Q: The target is a Pcc1-like subunit of the KEOPS complex from Candidatus Thermoplasmatota: MTVTATLRLEYASPDEAERIARTLAPDNQGYIQVTVSGNVILATATASTAGSLRHTLDDFLACLSLAERTGEVLK

The starting binder is a nanobody: QVKLQESGGGLVQPGGSLRLSCASSVPISSIDAMGWYRQAPGKQRELVAGISSYGRIFYADSVKGRFTISRDDAKNTVFLQMNSLTTEDTAVYYCNAVRRRGSTYEDYWGQGTQVTVSS

The two are predicted to dock like this:
Amino acid sequence: MTVTATLRLEYASPDEAERIARTLAPDNQGYIQVTVSGNVILATATASTAGSLRHTLDDFLACLSLAERTGEVLK
Amino acid sequence: QVKLQESGGGLVQPGGSLRLSCASSVPISSIDAMGWYRQAPGKQRELVAGISSYGRIFYADSVKGRFTISRDDAKNTVFLQMNSLTTEDTAVYYCNAVRRRGSTYEDYWGQGTQVTVSS
Repeated sequence: MTVTATLRLEYASPDEAERIARTLAPDNQGYIQVTVSGNVILATATASTAGSLRHTLDDFLACLSLAERTGEVLK
Repeated sequence: QVKLQESGGGLVQPGGSLRLSCASSVPISSIDAMGWYRQAPGKQRELVAGISSYGRIFYADSVKGRFTISRDDAKNTVFLQMNSLTTEDTAVYYCNAVRRRGSTYEDYWGQGTQVTVSS
């Protein structure tokens, strides 16, 4: 049994999308397939169970949150 | 509420090394991911390195091979070992933690520690 989830991530610019995807790319192998088109990142996670899919997504989203803080203005 | 305290910054010569620490007021096992960022004068903040609770580690291209992020759960601390420093590494370094709240991630920032690489 194979379960999948796809995330569509839209960013303000193609440069932002590319930067985020490049930062995460080394550790995406085998768990998440990431493609960039313009300002959009498509991330597809595949797992054998919903529980494993959840772990993969939770980890990806946490790392994504860190990558998204790049370029933010600190107050 | 998560409070973060950076330390270990300072003045260092090119080619030198520094080790930054980020102590957390809560167990870092309860934090979903932590990262180091830096901001030089007049530039945007950039991610330097990140480490997730599942052990995923990643680096900015500019620091790969020179910087190492690590964590010590017993000390509630994340470290950034910075080797082969150049003047381009001069910046204020910030620690960040992200914690899941429902369907979003809330983030917490330290006050920053200055790293100056100068001959």

Where does it sit?

A: Mainly along a target helix running from acidic Asp58 and Asp59, past hydrophobic Ala62 and Leu66, toward Arg69. All structures and binding outcomes here are computed, not measured. Numbering is sequential along each chain, and residues are the binder's unless marked as the target's. Each trial edits the best design so far, called the reference.

Q: Is binding gained or reduced with serines in place of Arg56 and Val98? Arg56 touches target Leu24, Asp27, Asn28 and Cys63; Val98 meets target Leu66.

A: Reduced, the predictions say. Ser56 hydrogen-bonds to target Asp59 and Ser98 to target Ser65, probably too little to replace arginine's long reach.

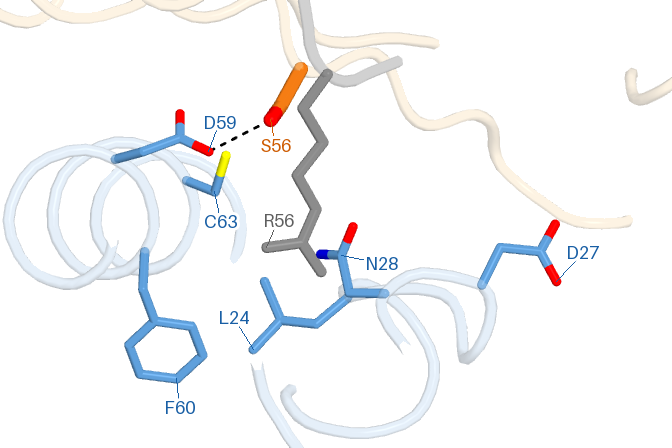
Serine in place of Arg56 near target Leu24 and Asp27, with the old side chain gray, the new orange and target residues blue. Only one of the repeated predictions is pictured each time, with dashes for its possible hydrogen bonds; only those that persist from model to model count as bonds in the text.

Q: Where does a variant stand with prolines in place of Ala33 and Ile57, and arginine in place of Tyr54? Ala33 in CDR1 touches target Ala62 and Leu66, Ile57 grazes target Asp27, and Tyr54 lies against target His55 and Asp59.

A: Far behind the reference in predicted binding. No reliable pose emerges; the prolines may distort their loops.

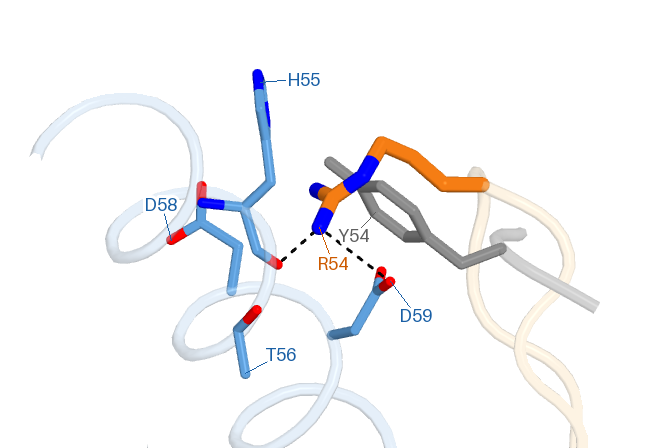
Arginine in place of Tyr54, near target His55 and Asp59.

Q: Is arginine in place of Phe58, with asparagine in place of Asp107, an upgrade? Phe58 in CDR2 covers target Thr23, Leu24, Cys63 and Leu66; Asp107 in CDR3 forms a salt bridge with target Arg69.

A: No, a large predicted downgrade, with no dependable docking. A charge plausibly suits that mostly hydrophobic patch poorly.

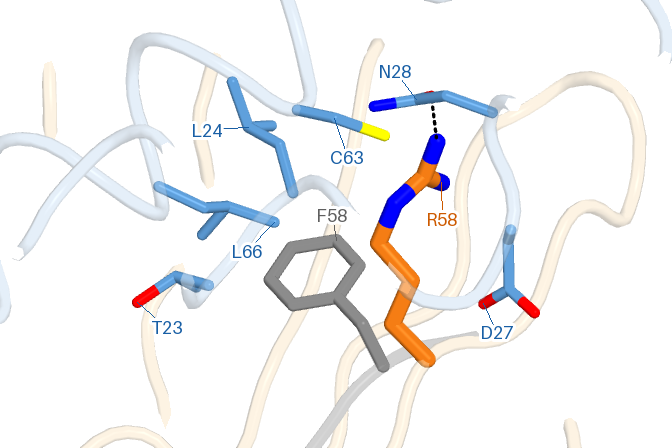
Arginine in place of Phe58, near target Leu24 and Leu66.

Q: Ser52 hydrogen-bonds to target Asp59, and Val98 touches target Leu66. True or false: glutamine in place of Ser52, with histidine in place of Val98, changes binding very little.

A: False; modelled binding deteriorates sharply. The binder's placement becomes uncertain, perhaps because larger side chains crowd the helix.

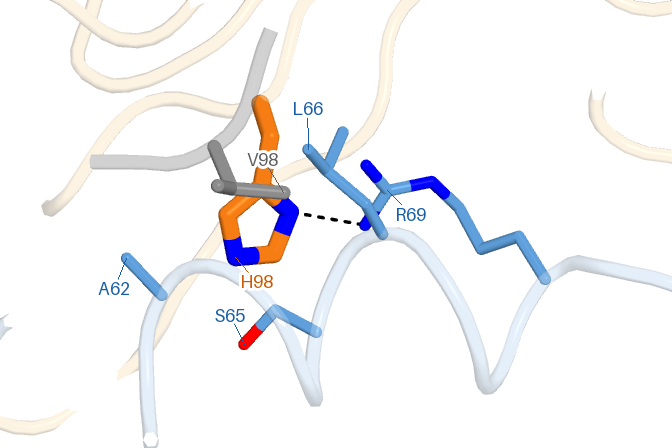
Histidine in place of Val98, near target Ser65 and Leu66.

Q: So if I introduce histidine in place of Tyr54, against target His55 and Asp59, and isoleucine in place of Val98, against target Leu66, does binding go down?

A: No, it is predicted to hold steady, and the reference stays. Ile98 adds target Ala62 and Arg69, while His54 keeps only target Asp59, so gains and losses may cancel.

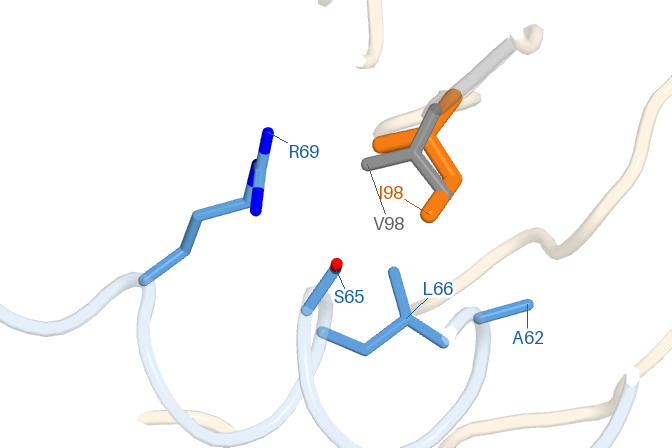
Isoleucine in place of Val98, near target Ala62, Leu66 and Arg69.

Q: Give a verdict on that same histidine with serine in place of Ile57, which skims target Asp27: tighter, looser, or same?

A: About the same, as computed, so neither is kept. His54 hydrogen-bonds to target Asp59, possibly offset by Arg56 trading target Asn28 and Cys63 for target Tyr31.

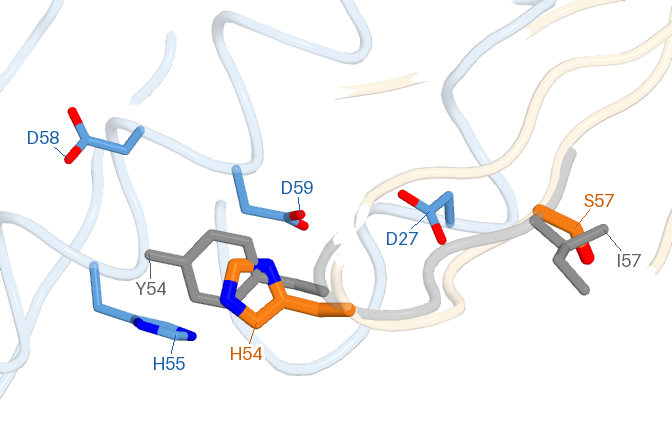
Histidine in place of Tyr54 and serine in place of Ile57, near target Asp27 and Asp59.

Q: Tyr105 touches target Leu61, Ala62 and Ser65 and hydrogen-bonds to target Asp58's backbone. Is binding gained or reduced with proline in its place, asparagine in place of Arg56, by target Leu24, and leucine in place of Asp107, by target Arg69?

A: Greatly reduced in the prediction, with no trustworthy complex. Losing the ring or arginine's reach could be responsible.

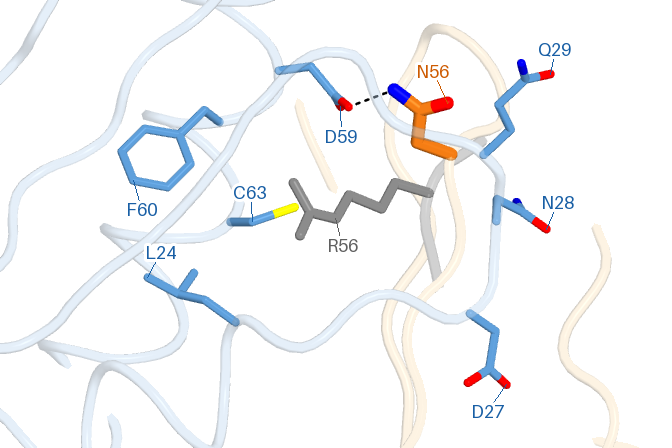
Asparagine in place of Arg56, near target Leu24 and Asp27.

Q: Where does binding stand with alanine in place of Gly50, leucine in place of Arg56 and tryptophan in place of Tyr105? Gly50 just brushes target Leu66; the others hold the contacts already described.

A: Predicted far behind the reference. Without a settled pose, contacts cannot explain why.

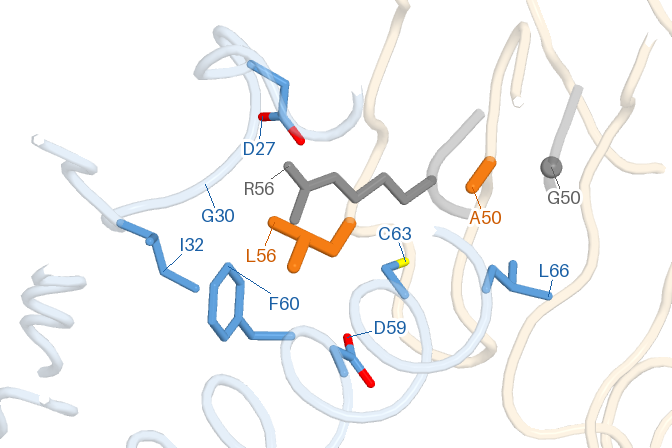
Leucine in place of Arg56 and alanine in place of Gly50, near target Asp27 and Leu66.

Q: Are leucines in place of Ser52 and Arg100 an upgrade? Ser52 bonds to target Asp59, and Arg100 pairs with target Asp58.

A: No, a steep computed downgrade, without a credible pose. Leucine side chains cannot satisfy these acids, which likely matters.

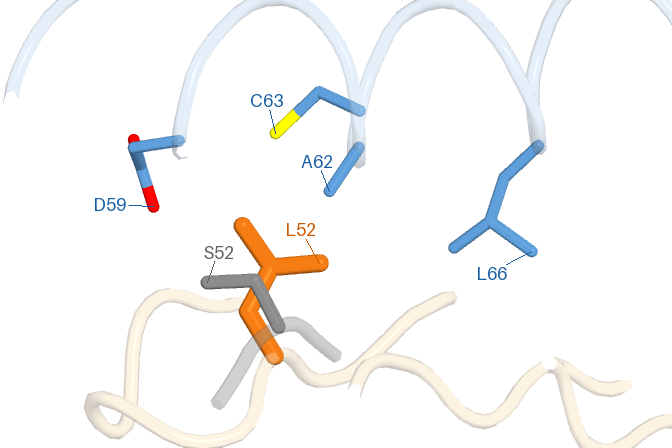
Leucine in place of Ser52, near target Asp59.

Q: True or false: phenylalanine in place of Tyr105, along the target helix, and proline in place of Asp107, paired with target Arg69, change binding very little.

A: False; predicted binding improves, and this becomes the reference. Phe105 retains target Leu61, Ala62 and Ser65, and Pro107 rests against target Arg69. The hydrogen bond and salt bridge appear dispensable; proline may steady CDR3.

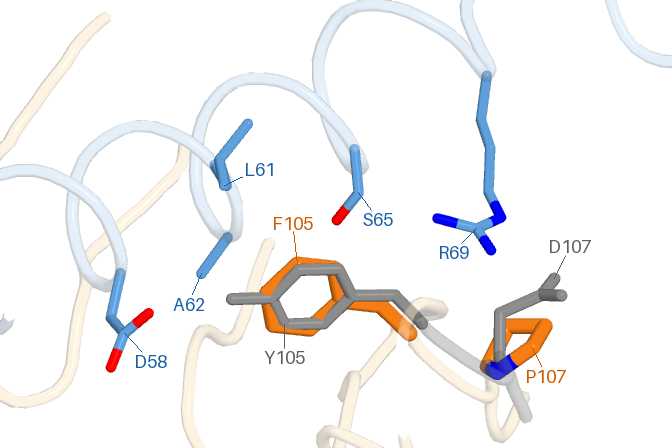
Phenylalanine in place of Tyr105 and proline in place of Asp107, near target Leu61 and Arg69.

Q: So if I introduce serine in place of Met34 and tyrosine in place of Asn96, both scarcely touching target Leu66, does binding go down?

A: Yes, it drops in the model. Tyr96 contacts target Leu66 and hydrogen-bonds to target Arg69, so contacts do not explain the loss. Serine might weaken the nanobody's core.

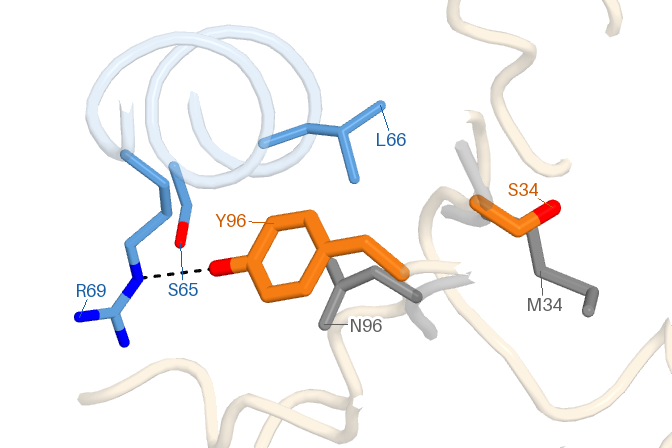
Tyrosine in place of Asn96 and serine in place of Met34, near target Leu66 and Arg69.

Q: Ser53 grazes target Asp59, Phe58 covers the hydrophobic patch, and Arg100 pairs with target Asp58. Give a verdict on alanine, tryptophan and glutamine in their respective places: tighter, looser, or same?

A: Much looser, by prediction. Trp58 misses target Leu24 and Gln100 makes no lasting contact; either loss could contribute.

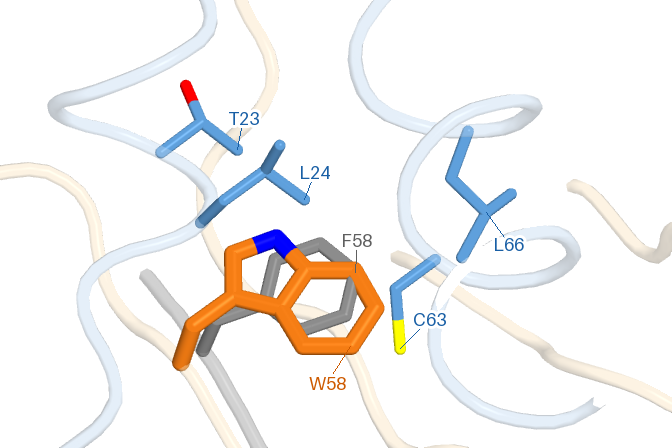
Tryptophan in place of Phe58, near target Thr23 and Leu24.

Q: Is binding gained or reduced with tyrosine in place of Met34, threonine in place of Ile57 and isoleucine in place of Phe58? The first two brush target Leu66 and Asp27 respectively; Phe58 covers the patch.

A: Gained, as modelled, and all three carry forward. Ile58 touches the same four residues, and framework Lys64 now bonds to target Arg22's backbone. The smaller side chain may allow closer seating.

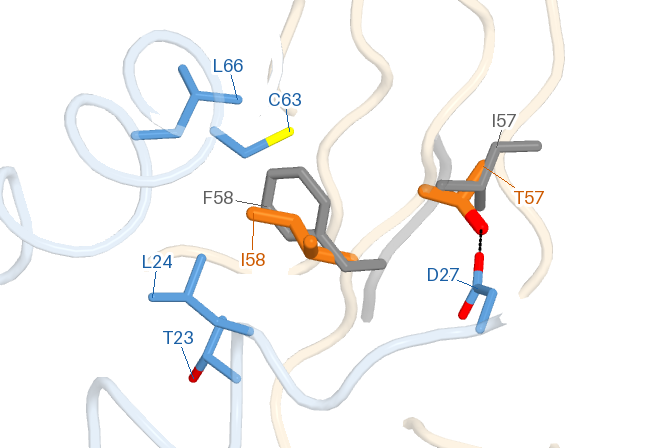
Isoleucine in place of Phe58 and threonine in place of Ile57, near target Leu24 and Asp27.

Q: Where does binding stand with methionine in place of Tyr54, isoleucine in place of Arg56 and threonine in place of Ile58? Currently Tyr54 bonds to target His55, Arg56 to target Leu24's backbone, and Ile58 fills the patch.

A: Far behind the reference, computationally. Ile56 meets only target Tyr31 and Thr58 loses target Leu66, apparently outweighing new hydrogen bonds to target Asp59.

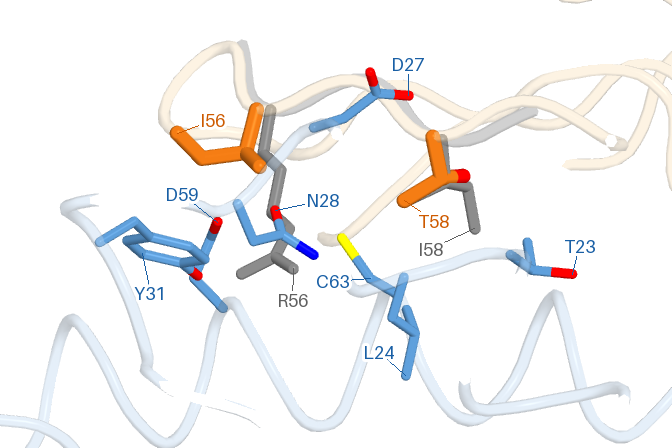
Isoleucine in place of Arg56 and threonine in place of Ile58, near target Leu24 and Tyr31.

Q: Is restoring phenylalanine in place of Ile58, on the patch, and aspartate in place of Pro107, against target Arg69, an upgrade?

A: No, a predicted downgrade. The salt bridge returns, but Tyr37 and Leu47 lose packing against target Leu66, and Arg56 its bond to target Leu24, suggesting poorer seating.

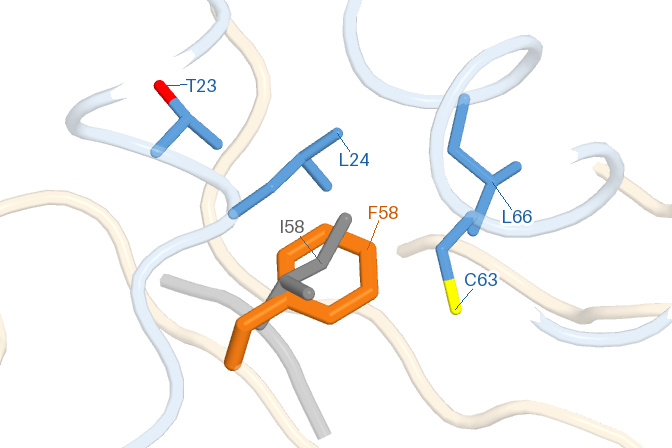
Phenylalanine in place of Ile58, near target Leu24 and Leu66.

Q: True or false: valine in place of Ala33, against target Ala62 and Leu66, and glutamine in place of Pro107, against target Arg69, change binding very little.

A: False; expected binding deteriorates badly. Gln107 bonds to target Arg69, but Val98 loses target Leu66 and Phe105 loses target Leu61 and Ala62. Added bulk or flexibility may displace CDR3.

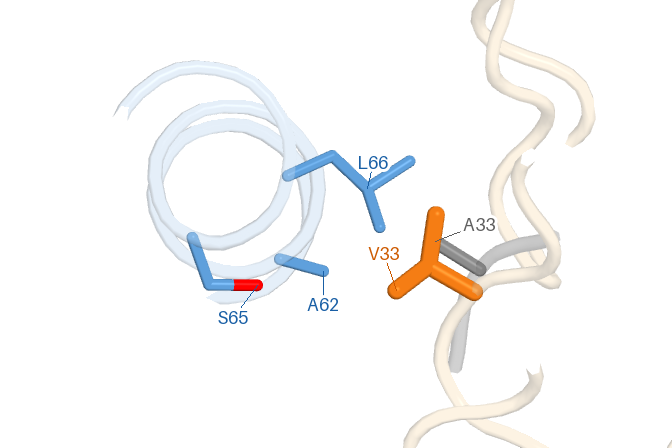
Valine in place of Ala33, near target Ala62 and Leu66.

Q: So if I introduce leucine in place of Tyr54, on target His55 and Asp59, and alanine in place of Val98, on target Leu66, does binding go down?

A: No, it is predicted to go up, and both edits join the reference. Leu54 keeps both neighbors and adds a backbone hydrogen bond to target Asp59, while Ala98 hardly reaches the helix. Lys64 gains a bond to target Ala25, and Phe105 one to target Arg69, perhaps because less bulk lets the surfaces settle together.

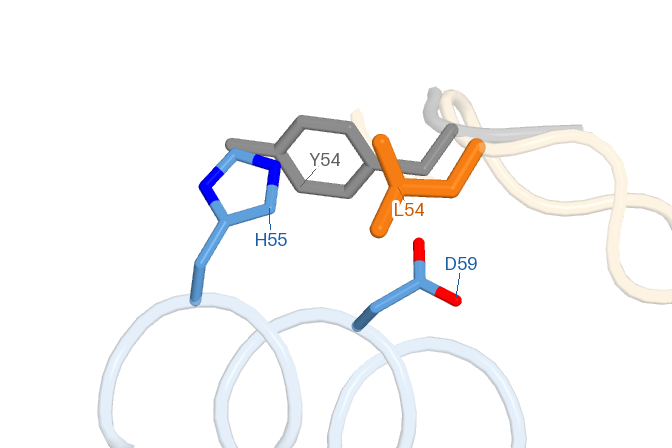
Leucine in place of Tyr54, near target His55 and Asp59.

Q: Give a verdict on glutamate in place of Gly50 and tyrosine in place of Ile51, both just skimming target Leu66: tighter, looser, or same?

A: Far looser in the prediction, with no convincing pose. There may be no room for bulk or charge there.

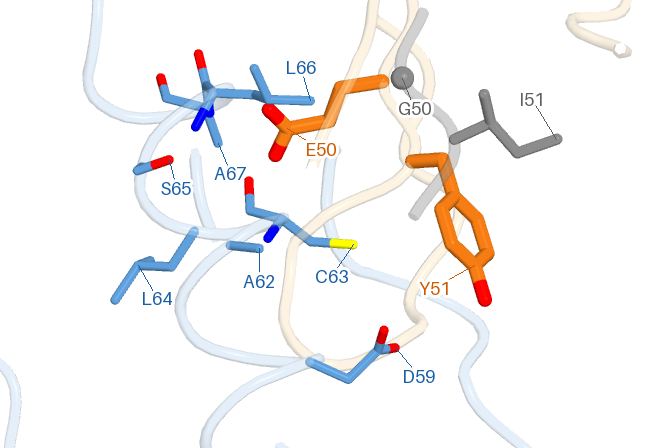
Glutamate in place of Gly50 and tyrosine in place of Ile51, overlaid on the reference pose near target Cys63 and Leu66.

Q: Are histidine in place of Ile58, aspartate in place of Arg100 and tryptophan in place of Pro107 an upgrade? Ile58 fills the patch, Arg100 pairs with target Asp58 near target Arg54, and Pro107 touches target Arg69.

A: No, a large modelled downgrade, and the docking is unresolved. Repulsion between Asp100 and target Asp58 is one possible cause.

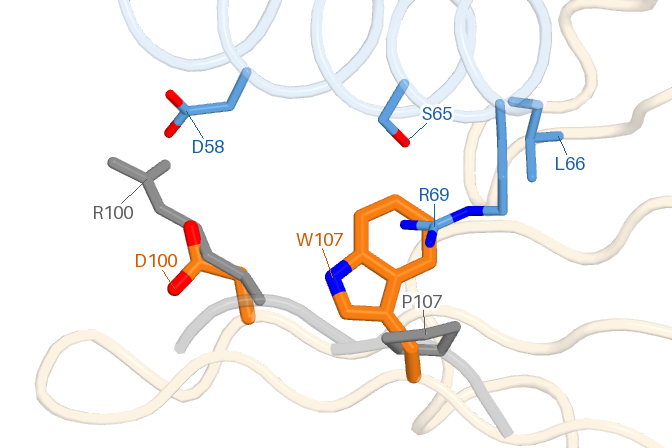
Tryptophan in place of Pro107 and aspartate in place of Arg100, overlaid on the reference pose near target Asp58 and Arg69.

Q: Which design comes out best?

A: The one carrying Tyr34, Leu54, Thr57, Ile58, Ala98, Phe105 and Pro107: QVKLQESGGGLVQPGGSLRLSCASSVPISSIDAYGWYRQAPGKQRELVAGISSLGRTIYADSVKGRFTISRDDAKNTVFLQMNSLTTEDTAVYYCNAARRRGSTFEPYWGQGTQVTVSS

It is predicted to bind far better than the start, with moderate confidence in its interface.

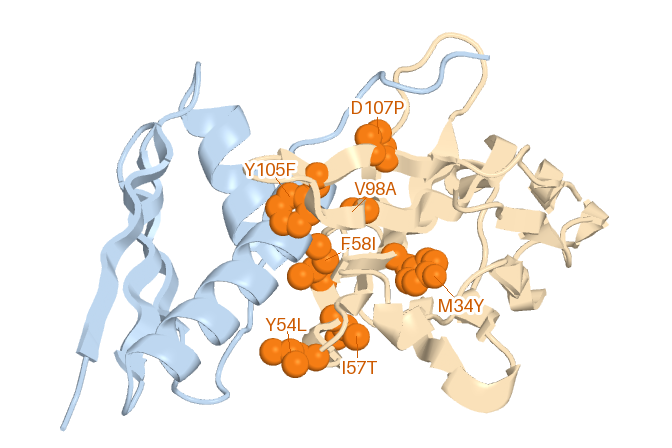
The final complex, target pale blue and binder pale orange, with side chains that differ from the start as orange spheres.

Q: What does this target want from a binder?

A: The predictions favor compact hydrophobic contacts: Ile58 on the patch around target Leu24 and Leu66, Leu54 beside target His55, Phe105 along the helix and Pro107 against target Arg69, with small residues at 33, 50 and 98. They also favor keeping polar partners: Ser52 for target Asp59, Arg100 for target Asp58, and Arg56 for target Asp27 and the target Leu24 backbone. Framework Tyr37 and Leu47 help enclose target Leu66.

Variants that crowd positions 33, 50 or 52, put a polar residue at 58, or remove Arg56 or Arg100 all fare worse in the predictions, and extra contacts alone guarantee nothing. Because every trial combines edits, each position's preference remains an inference.